# Fitting a nanobody to a charged loop on a DUF6678 family protein

The site on this DUF6678 family protein from Paludisphaera posed a mixed chemical problem: a loop leucine flanked by acidic and basic residues. A binder had to cover the nonpolar side chain while leaving nearby charges and backbone groups either paired or solvated.

Target sequence: MRAQERELEAWRRYVARENLVSAMNATKWREATEAMRGLAGGPPGFRIKDLQGLEPGPATVDREWIYHPRPWETIEWLDIGPDLRRDEIIATLKKVGAPISLEGGRVRIWGWLRPGVAPAFL

Starting nanobody: QVQLQESGGGLVQAGGSLRLSCAASGRKMPPDVIGWFRQAPGTEREFVAAIWQMQQKEYYADSVKGRFTISIDKAKNTVYLQMNSLKPEDTAVYYCAATLQHYLEEPNQYWGQGTQVTVSS

Folding the sequences together gives this model.
Amino acid sequence: MRAQERELEAWRRYVARENLVSAMNATKWREATEAMRGLAGGPPGFRIKDLQGLEPGPATVDREWIYHPRPWETIEWLDIGPDLRRDEIIATLKKVGAPISLEGGRVRIWGWLRPGVAPAFL
Amino acid sequence: QVQLQESGGGLVQAGGSLRLSCAASGRKMPPDVIGWFRQAPGTEREFVAAIWQMQQKEYYADSVKGRFTISIDKAKNTVYLQMNSLKPEDTAVYYCAATLQHYLEEPNQYWGQGTQVTVSS
Repeated sequence: MRAQERELEAWRRYVARENLVSAMNATKWREATEAMRGLAGGPPGFRIKDLQGLEPGPATVDREWIYHPRPWETIEWLDIGPDLRRDEIIATLKKVGAPISLEGGRVRIWGWLRPGVAPAFL
Repeated sequence: QVQLQESGGGLVQAGGSLRLSCAASGRKMPPDVIGWFRQAPGTEREFVAAIWQMQQKEYYADSVKGRFTISIDKAKNTVYLQMNSLKPEDTAVYYCAATLQHYLEEPNQYWGQGTQVTVSS
């Protein structure tokens, strides 16, 4: 079994054990990342919470939208910003069909929903 | 490589008005997007308003629509935030920000140091 397949199998078991609900798929992640790379003014900053990872620190910023060392399906949520282009980011992600909410000054893409989590989807 | 200097903050009574200014310097090319965030104690920075210079398109957070107006004076390289009908919940440090397309040289979004706005009831 390839390392990617073992990791995905482990995430699937975790997802089932924790009763997580999928909000994204590989196609939507690809479309979302491509759209963010193509924004006028360059890709926005983001931070990721992986399913079994720690929450990112408040100063965490990544701008490398084409690279993620694990399958995108393992992302619980991804926060974009703070970025002045907030409304363009929102409109673009709605066009992709990505499930998003506002989290302070950030736009959050939800990969997975835990029991009891009910984001105010835009 | 971009310097942003805010001014115009201060103390104002509820229902009053303030005009914030943000002067941009350090590069010859104007930023693609310029605007404002704010941060109250114990909260994360919140989007307030932005203007896309080429398109002359303005965007506002729902909490400030109809009360705040963003504008730009290209001759002075200065963006303004006119804040009317101010409320105590508008109390925050207001940060100017600017987005450039030259991220290969520098970060693609720059921040000013902030100016305090305090709205008393």

Numbering runs sequentially along each chain, with no antibody scheme. All structures and effects on binding came from a predictive model, not from experiments.

Initially, binder V33, F37, F47, A50 and A97 surrounded target L84. Binder E44 formed a salt bridge with target R106, and binder R45 paired backbones with target G105. Each mutant was compared with the template, the best design up to that point. Changes always refer to binder residues.

## 1. T99→Q and Q101→M

In CDR3, T99 lay against target R85, and Q101 against target G41. For this binder, the pair was predicted to hinder binding. The mutant had no reliable placement on the target, so contacts could not explain the loss.

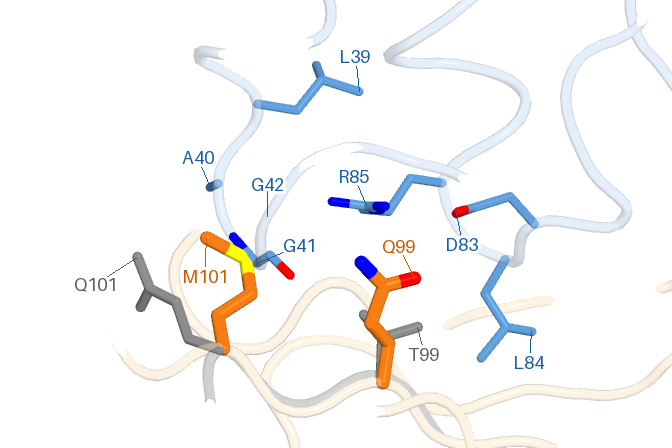
T99→Q and Q101→M overlaid on the template pose near target G41 and R85, with old side chains gray, new ones orange and target residues blue. Here and below, any dashes link polar atoms that lie close in one sampled model; the text goes by what most predictions agree on, which may be fewer bonds.

## 2. W52→L and Q109→E

W52 in CDR2 contacted target R85 and E88, while Q109 in CDR3 hydrogen-bonded to the backbone of target P82 and L84. The mutant was predicted to bind less favorably than the template. Its pose was uncertain, but leucine offers less surface and glutamate lacks the amide's hydrogen-bond donor; either could have mattered.

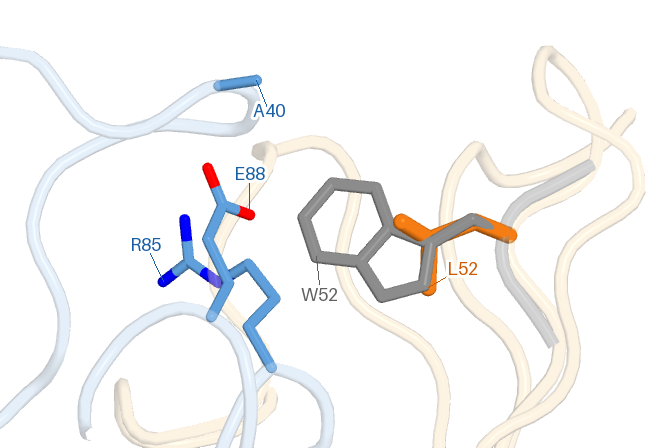
W52→L overlaid on the template pose near target R85 and E88.

## 3. T99→W

T99, next to target R85, was changed alone. The predicted verdict was detrimental. No dependable complex emerged; a rigid indole may have been too broad for the space beside the target loop.

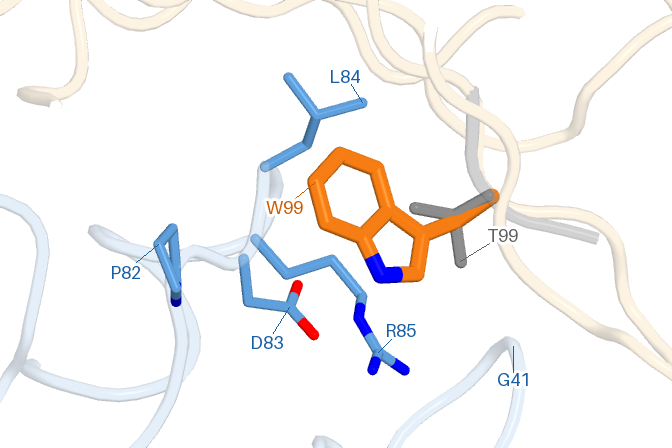
T99→W overlaid on the template pose near target D83, L84 and R85.

## 4. V33→A and N108→Y

V33 in CDR1 touched target L84 and R85. N108 in CDR3 hydrogen-bonded to target R63 and the backbone of target P43. Together the changes were expected to hinder binding. The new contacts were unresolved, though less cover for the leucine or disrupted hydrogen bonds were plausible costs.

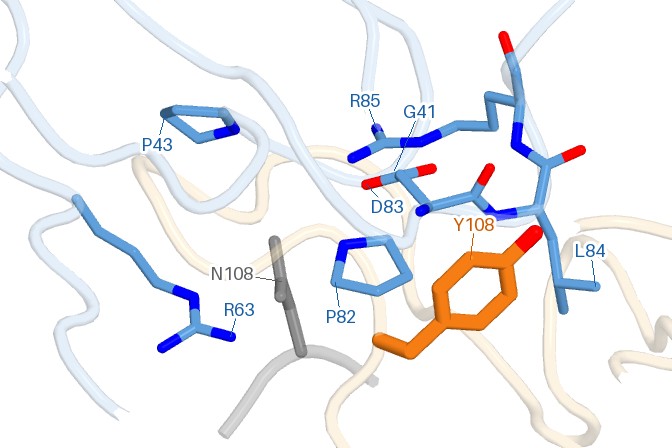
N108→Y overlaid on the template pose near target P43 and R63.

## 5. T99→K

Lysine replaced the threonine resting on target R85. The mutant was computed to bind less favorably than the template and could not be placed with confidence. Lysine's compact positive charge may have approached that arginine without finding adequate compensating bonds.

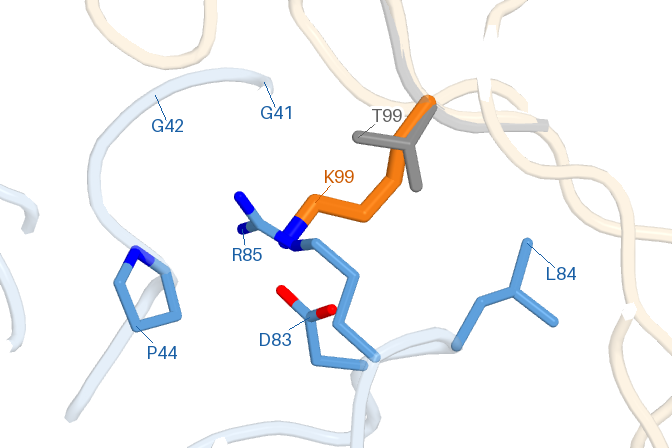
T99→K overlaid on the template pose near target D83 and R85.

## 6. V33→A and Q101→F

V33 contacted target L84 and R85, and Q101 met target G41. The computed verdict was detrimental, with no trustworthy pose. Both mutants containing V33→A had lost, hinting that valine's bulk was useful, although neither isolated that change.

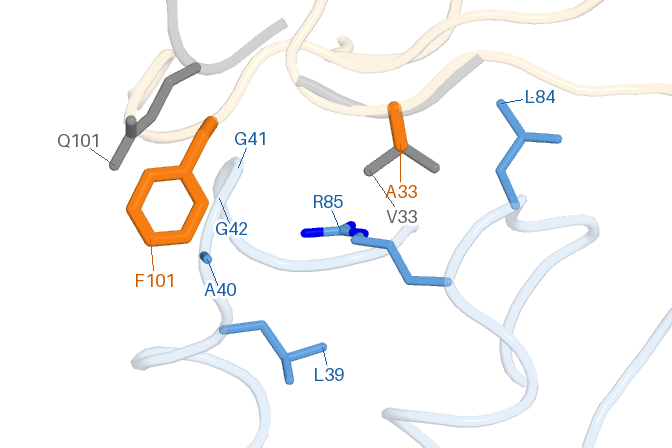
Q101→F and V33→A overlaid on the template pose near target G41, L84 and R85.

## 7. G35→M and Y59→P

G35 in CDR1 only grazed target L84, while Y59 in CDR2 leaned on target D87. The combination was predicted to hinder binding, and its geometry remained unsettled. Methionine might have crowded the leucine, or proline might have distorted the binder backbone.

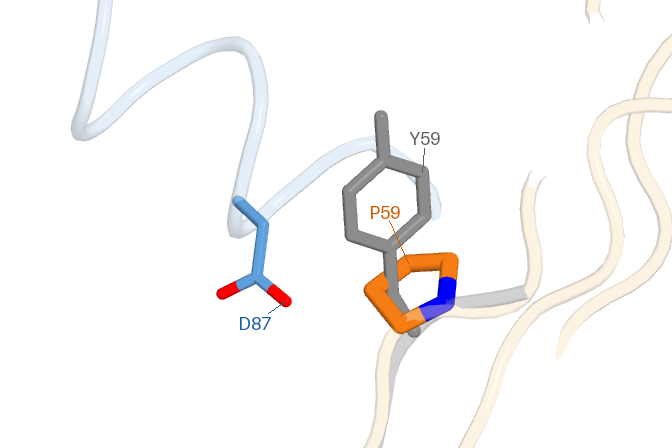
Y59→P overlaid on the template pose near target D87.

## 8. N108→E

N108, which bonded to target R63 and the target P43 backbone, was changed alone. This mutant was predicted to bind less favorably than the template, and it lacked a credible pose. An acid might seem suited to arginine, but glutamate is longer than asparagine and cannot ordinarily donate a hydrogen bond to a backbone carbonyl, which may explain the loss.

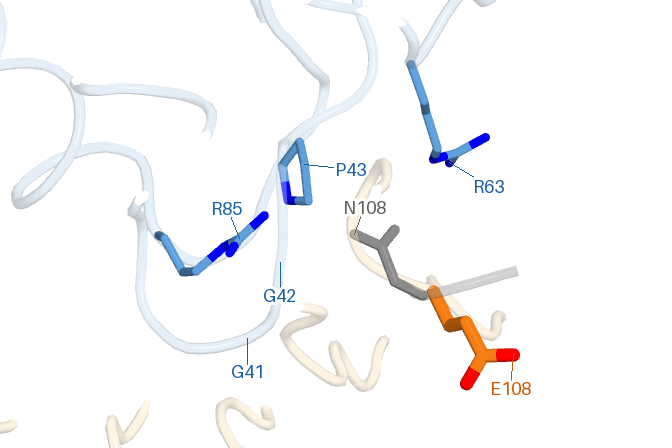
N108→E overlaid on the template pose near target P43 and R63.

## 9. Y59→K and T99→E

Y59 bordered target D87, and T99 bordered target R85. The predicted verdict was detrimental. Although each new charge was opposite to its target neighbor, no convincing complex formed. Simple charge matching was apparently insufficient on this mixed surface.

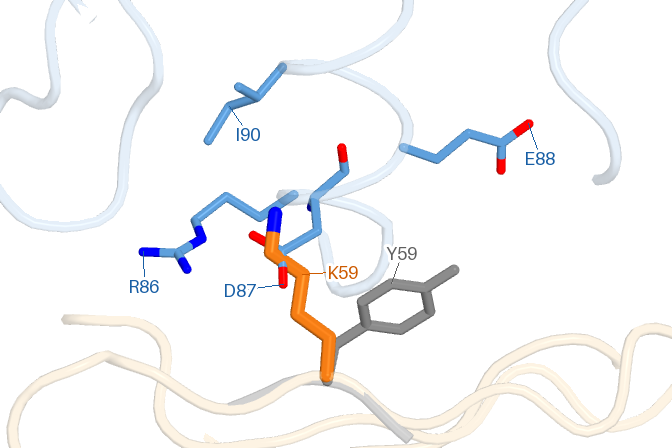
Y59→K overlaid on the template pose near target R86, D87 and E88.

## 10. Y59→M and N108→D

These changes replaced the ring against target D87 and the amide linking target P43 and R63. They were computed to hinder binding. With the placement unclear, loss of the ring and loss of the hydrogen-bond donor remained equally possible causes.

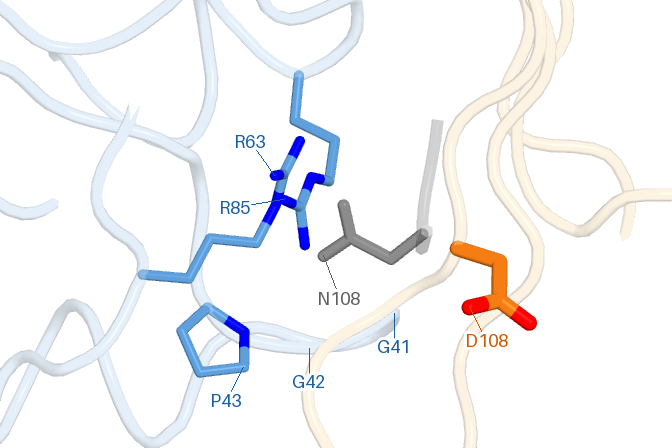
N108→D overlaid on the template pose near target P43 and R63.

## 11. V33→Q and N108→Q

V33 sat against target L84 and R85, while N108 bonded to target P43 and R63. The mutant was expected to bind less favorably than the template, and no contacts could be reliably assigned. Glutamine may have been too polar at position 33 or too long at 108.

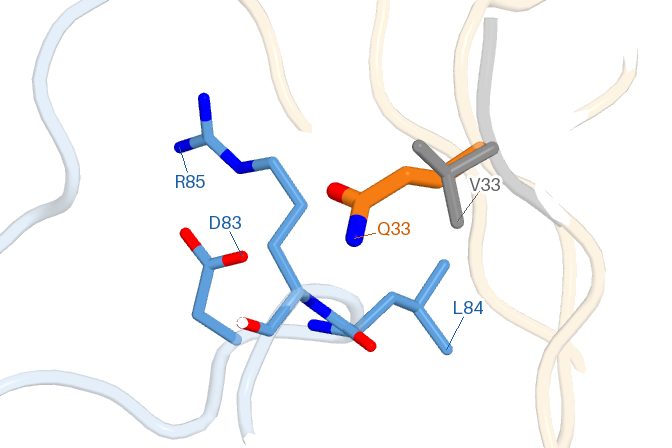
V33→Q overlaid on the template pose near target L84 and R85.

## 12. A97→Y and T99→S

A97 in CDR3 touched target L84, and T99 touched target R85. The computed verdict was detrimental, so the starting design remained the template. The pose was doubtful, but tyrosine may have filled space that the leucine needed.

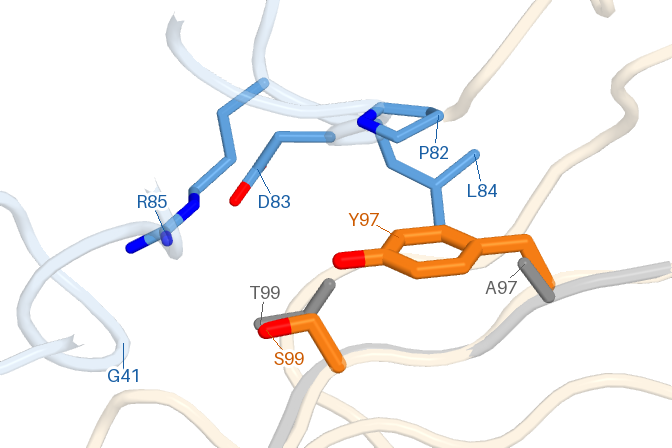
T99→S and A97→Y overlaid on the template pose near target L84 and R85.

## 13. I34→M and E105→G

I34 in CDR1 made marginal contact with target L84, and E105 in CDR3 had no consistent target partner. The pair was predicted to help binding, and both changes entered the template.

M34 still only brushed the leucine, and G105 made no lasting contact, so the contacts did not explain the gain. Altered internal packing or CDR3 flexibility was possible.

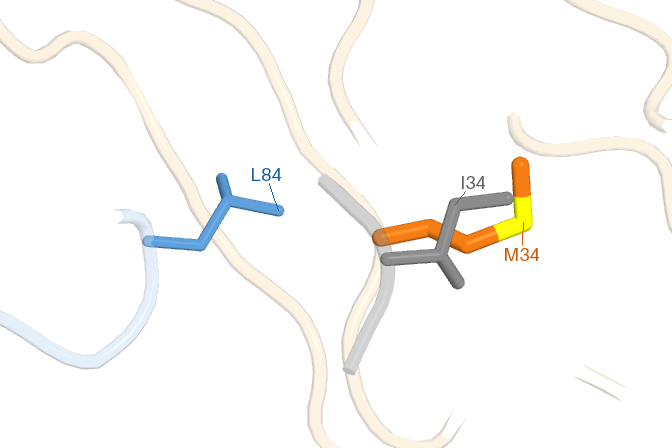
I34→M near target L84.

## 14. Y59→F and T99→R

Y59 rested on target D87, and T99 on target R85. The mutant was predicted to bind far more favorably than the template, and both changes were carried forward.

F59 kept the contact with target D87 without a hydroxyl. R99 formed a salt bridge with target D83, hydrogen-bonded to the target G41 backbone, and lay along target L84 and R85, despite the latter's like charge. Binder Q109 also gained packing against target L84.

Arginine's reach and broad hydrogen-bonding group may have offset repulsion in a way lysine could not. However, lysine had been tried on an earlier template, and arginine's contribution was not separated from that of Y59→F.

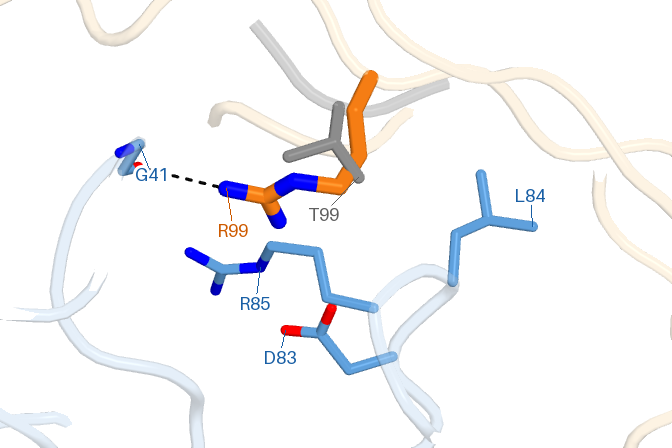
T99→R among target G41, D83, L84 and R85.

## 15. Q109→N

Q109 hydrogen-bonded to the backbone of target P82 and L84 and pressed against target D83 and L84. The predicted verdict was strongly detrimental, and glutamine was retained. No reliable pose remained. Asparagine carries the same amide on a side chain one carbon shorter, suggesting that reach was critical.

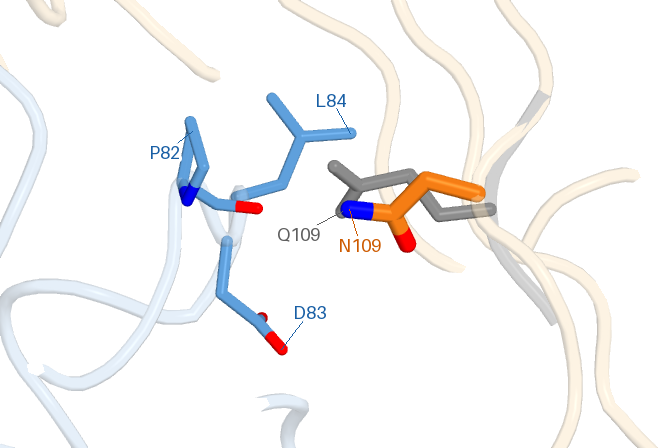
Q109→N overlaid on the template pose near target P82, D83 and L84.

## 16. P107→S

P107 in CDR3 had no persistent contact with the target. For this binder, serine was predicted to help binding, and it joined the template.

S107 settled against target G41 and hydrogen-bonded to its backbone through both main chain and side chain, while binder R99 lost its bond to that glycine. Unlike proline, serine has a backbone NH and a hydroxyl, which probably made the exchange worthwhile.

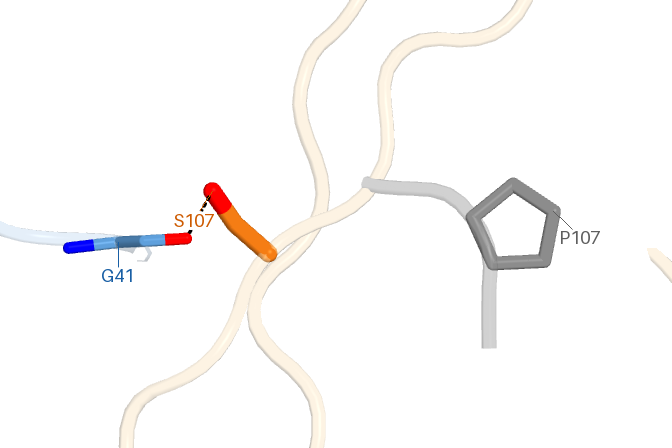
P107→S beside target G41, with the previous binder overlaid on the new pose.

## The resulting design

The best design was mutant 16, carrying I34→M, Y59→F, T99→R, E105→G and P107→S. Its predicted binding was far better than that of the starting nanobody, with moderate confidence in the modelled interface.

Final sequence: QVQLQESGGGLVQAGGSLRLSCAASGRKMPPDVMGWFRQAPGTEREFVAAIWQMQQKEFYADSVKGRFTISIDKAKNTVYLQMNSLKPEDTAVYYCAARLQHYLGESNQYWGQGTQVTVSS

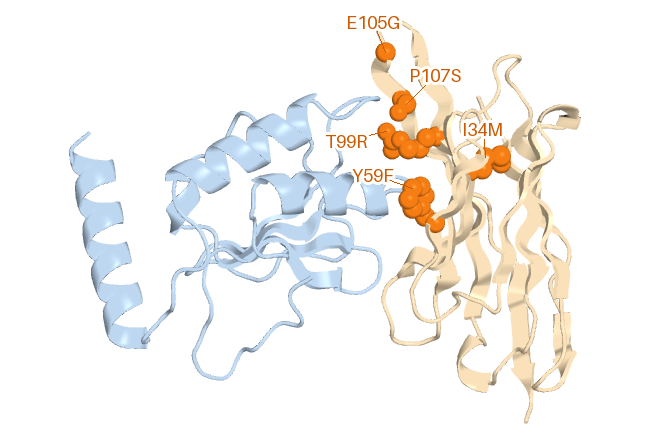
The whole final complex, with the target pale blue, the binder pale orange and side chains that differ from the start as orange spheres.

## What this target wants from a binder

The predictions favored a nonpolar surround for target L84, supplied by binder V33, F37 and a small A97, with binder F37 and W111 covering target P82. Binder aromatics F47, W52 and F59 lay against target R86, R85 and D87, respectively. Binder E44 paired with target R47 and R106, and the binder R45 backbone bonded to target G105. The framework positions were never varied, so their roles rested on modelled contacts alone.

The clearest preferences were for polar groups that reached the target backbone: glutamine at binder 109 for target P82 and L84, and serine at binder 107 for target G41. Arginine at binder 99, bridging to target D83, was favored together with phenylalanine at 59. Binder M34 and G105 were likewise favored as a pair, with no evident interface role.

The predictions argued against shortening binder Q109 or placing tryptophan or lysine at 99. Glutamate at binder 108 was also disfavored, although N108 was no longer among the main contacts in the final complex. Paired changes suggested, less firmly, avoiding added bulk at binder 35 and 97, a smaller or polar residue at 33, and loss of the rings at 52 and 59. Overall, the models favored suitable reach and hydrogen-bond geometry over opposite charge alone.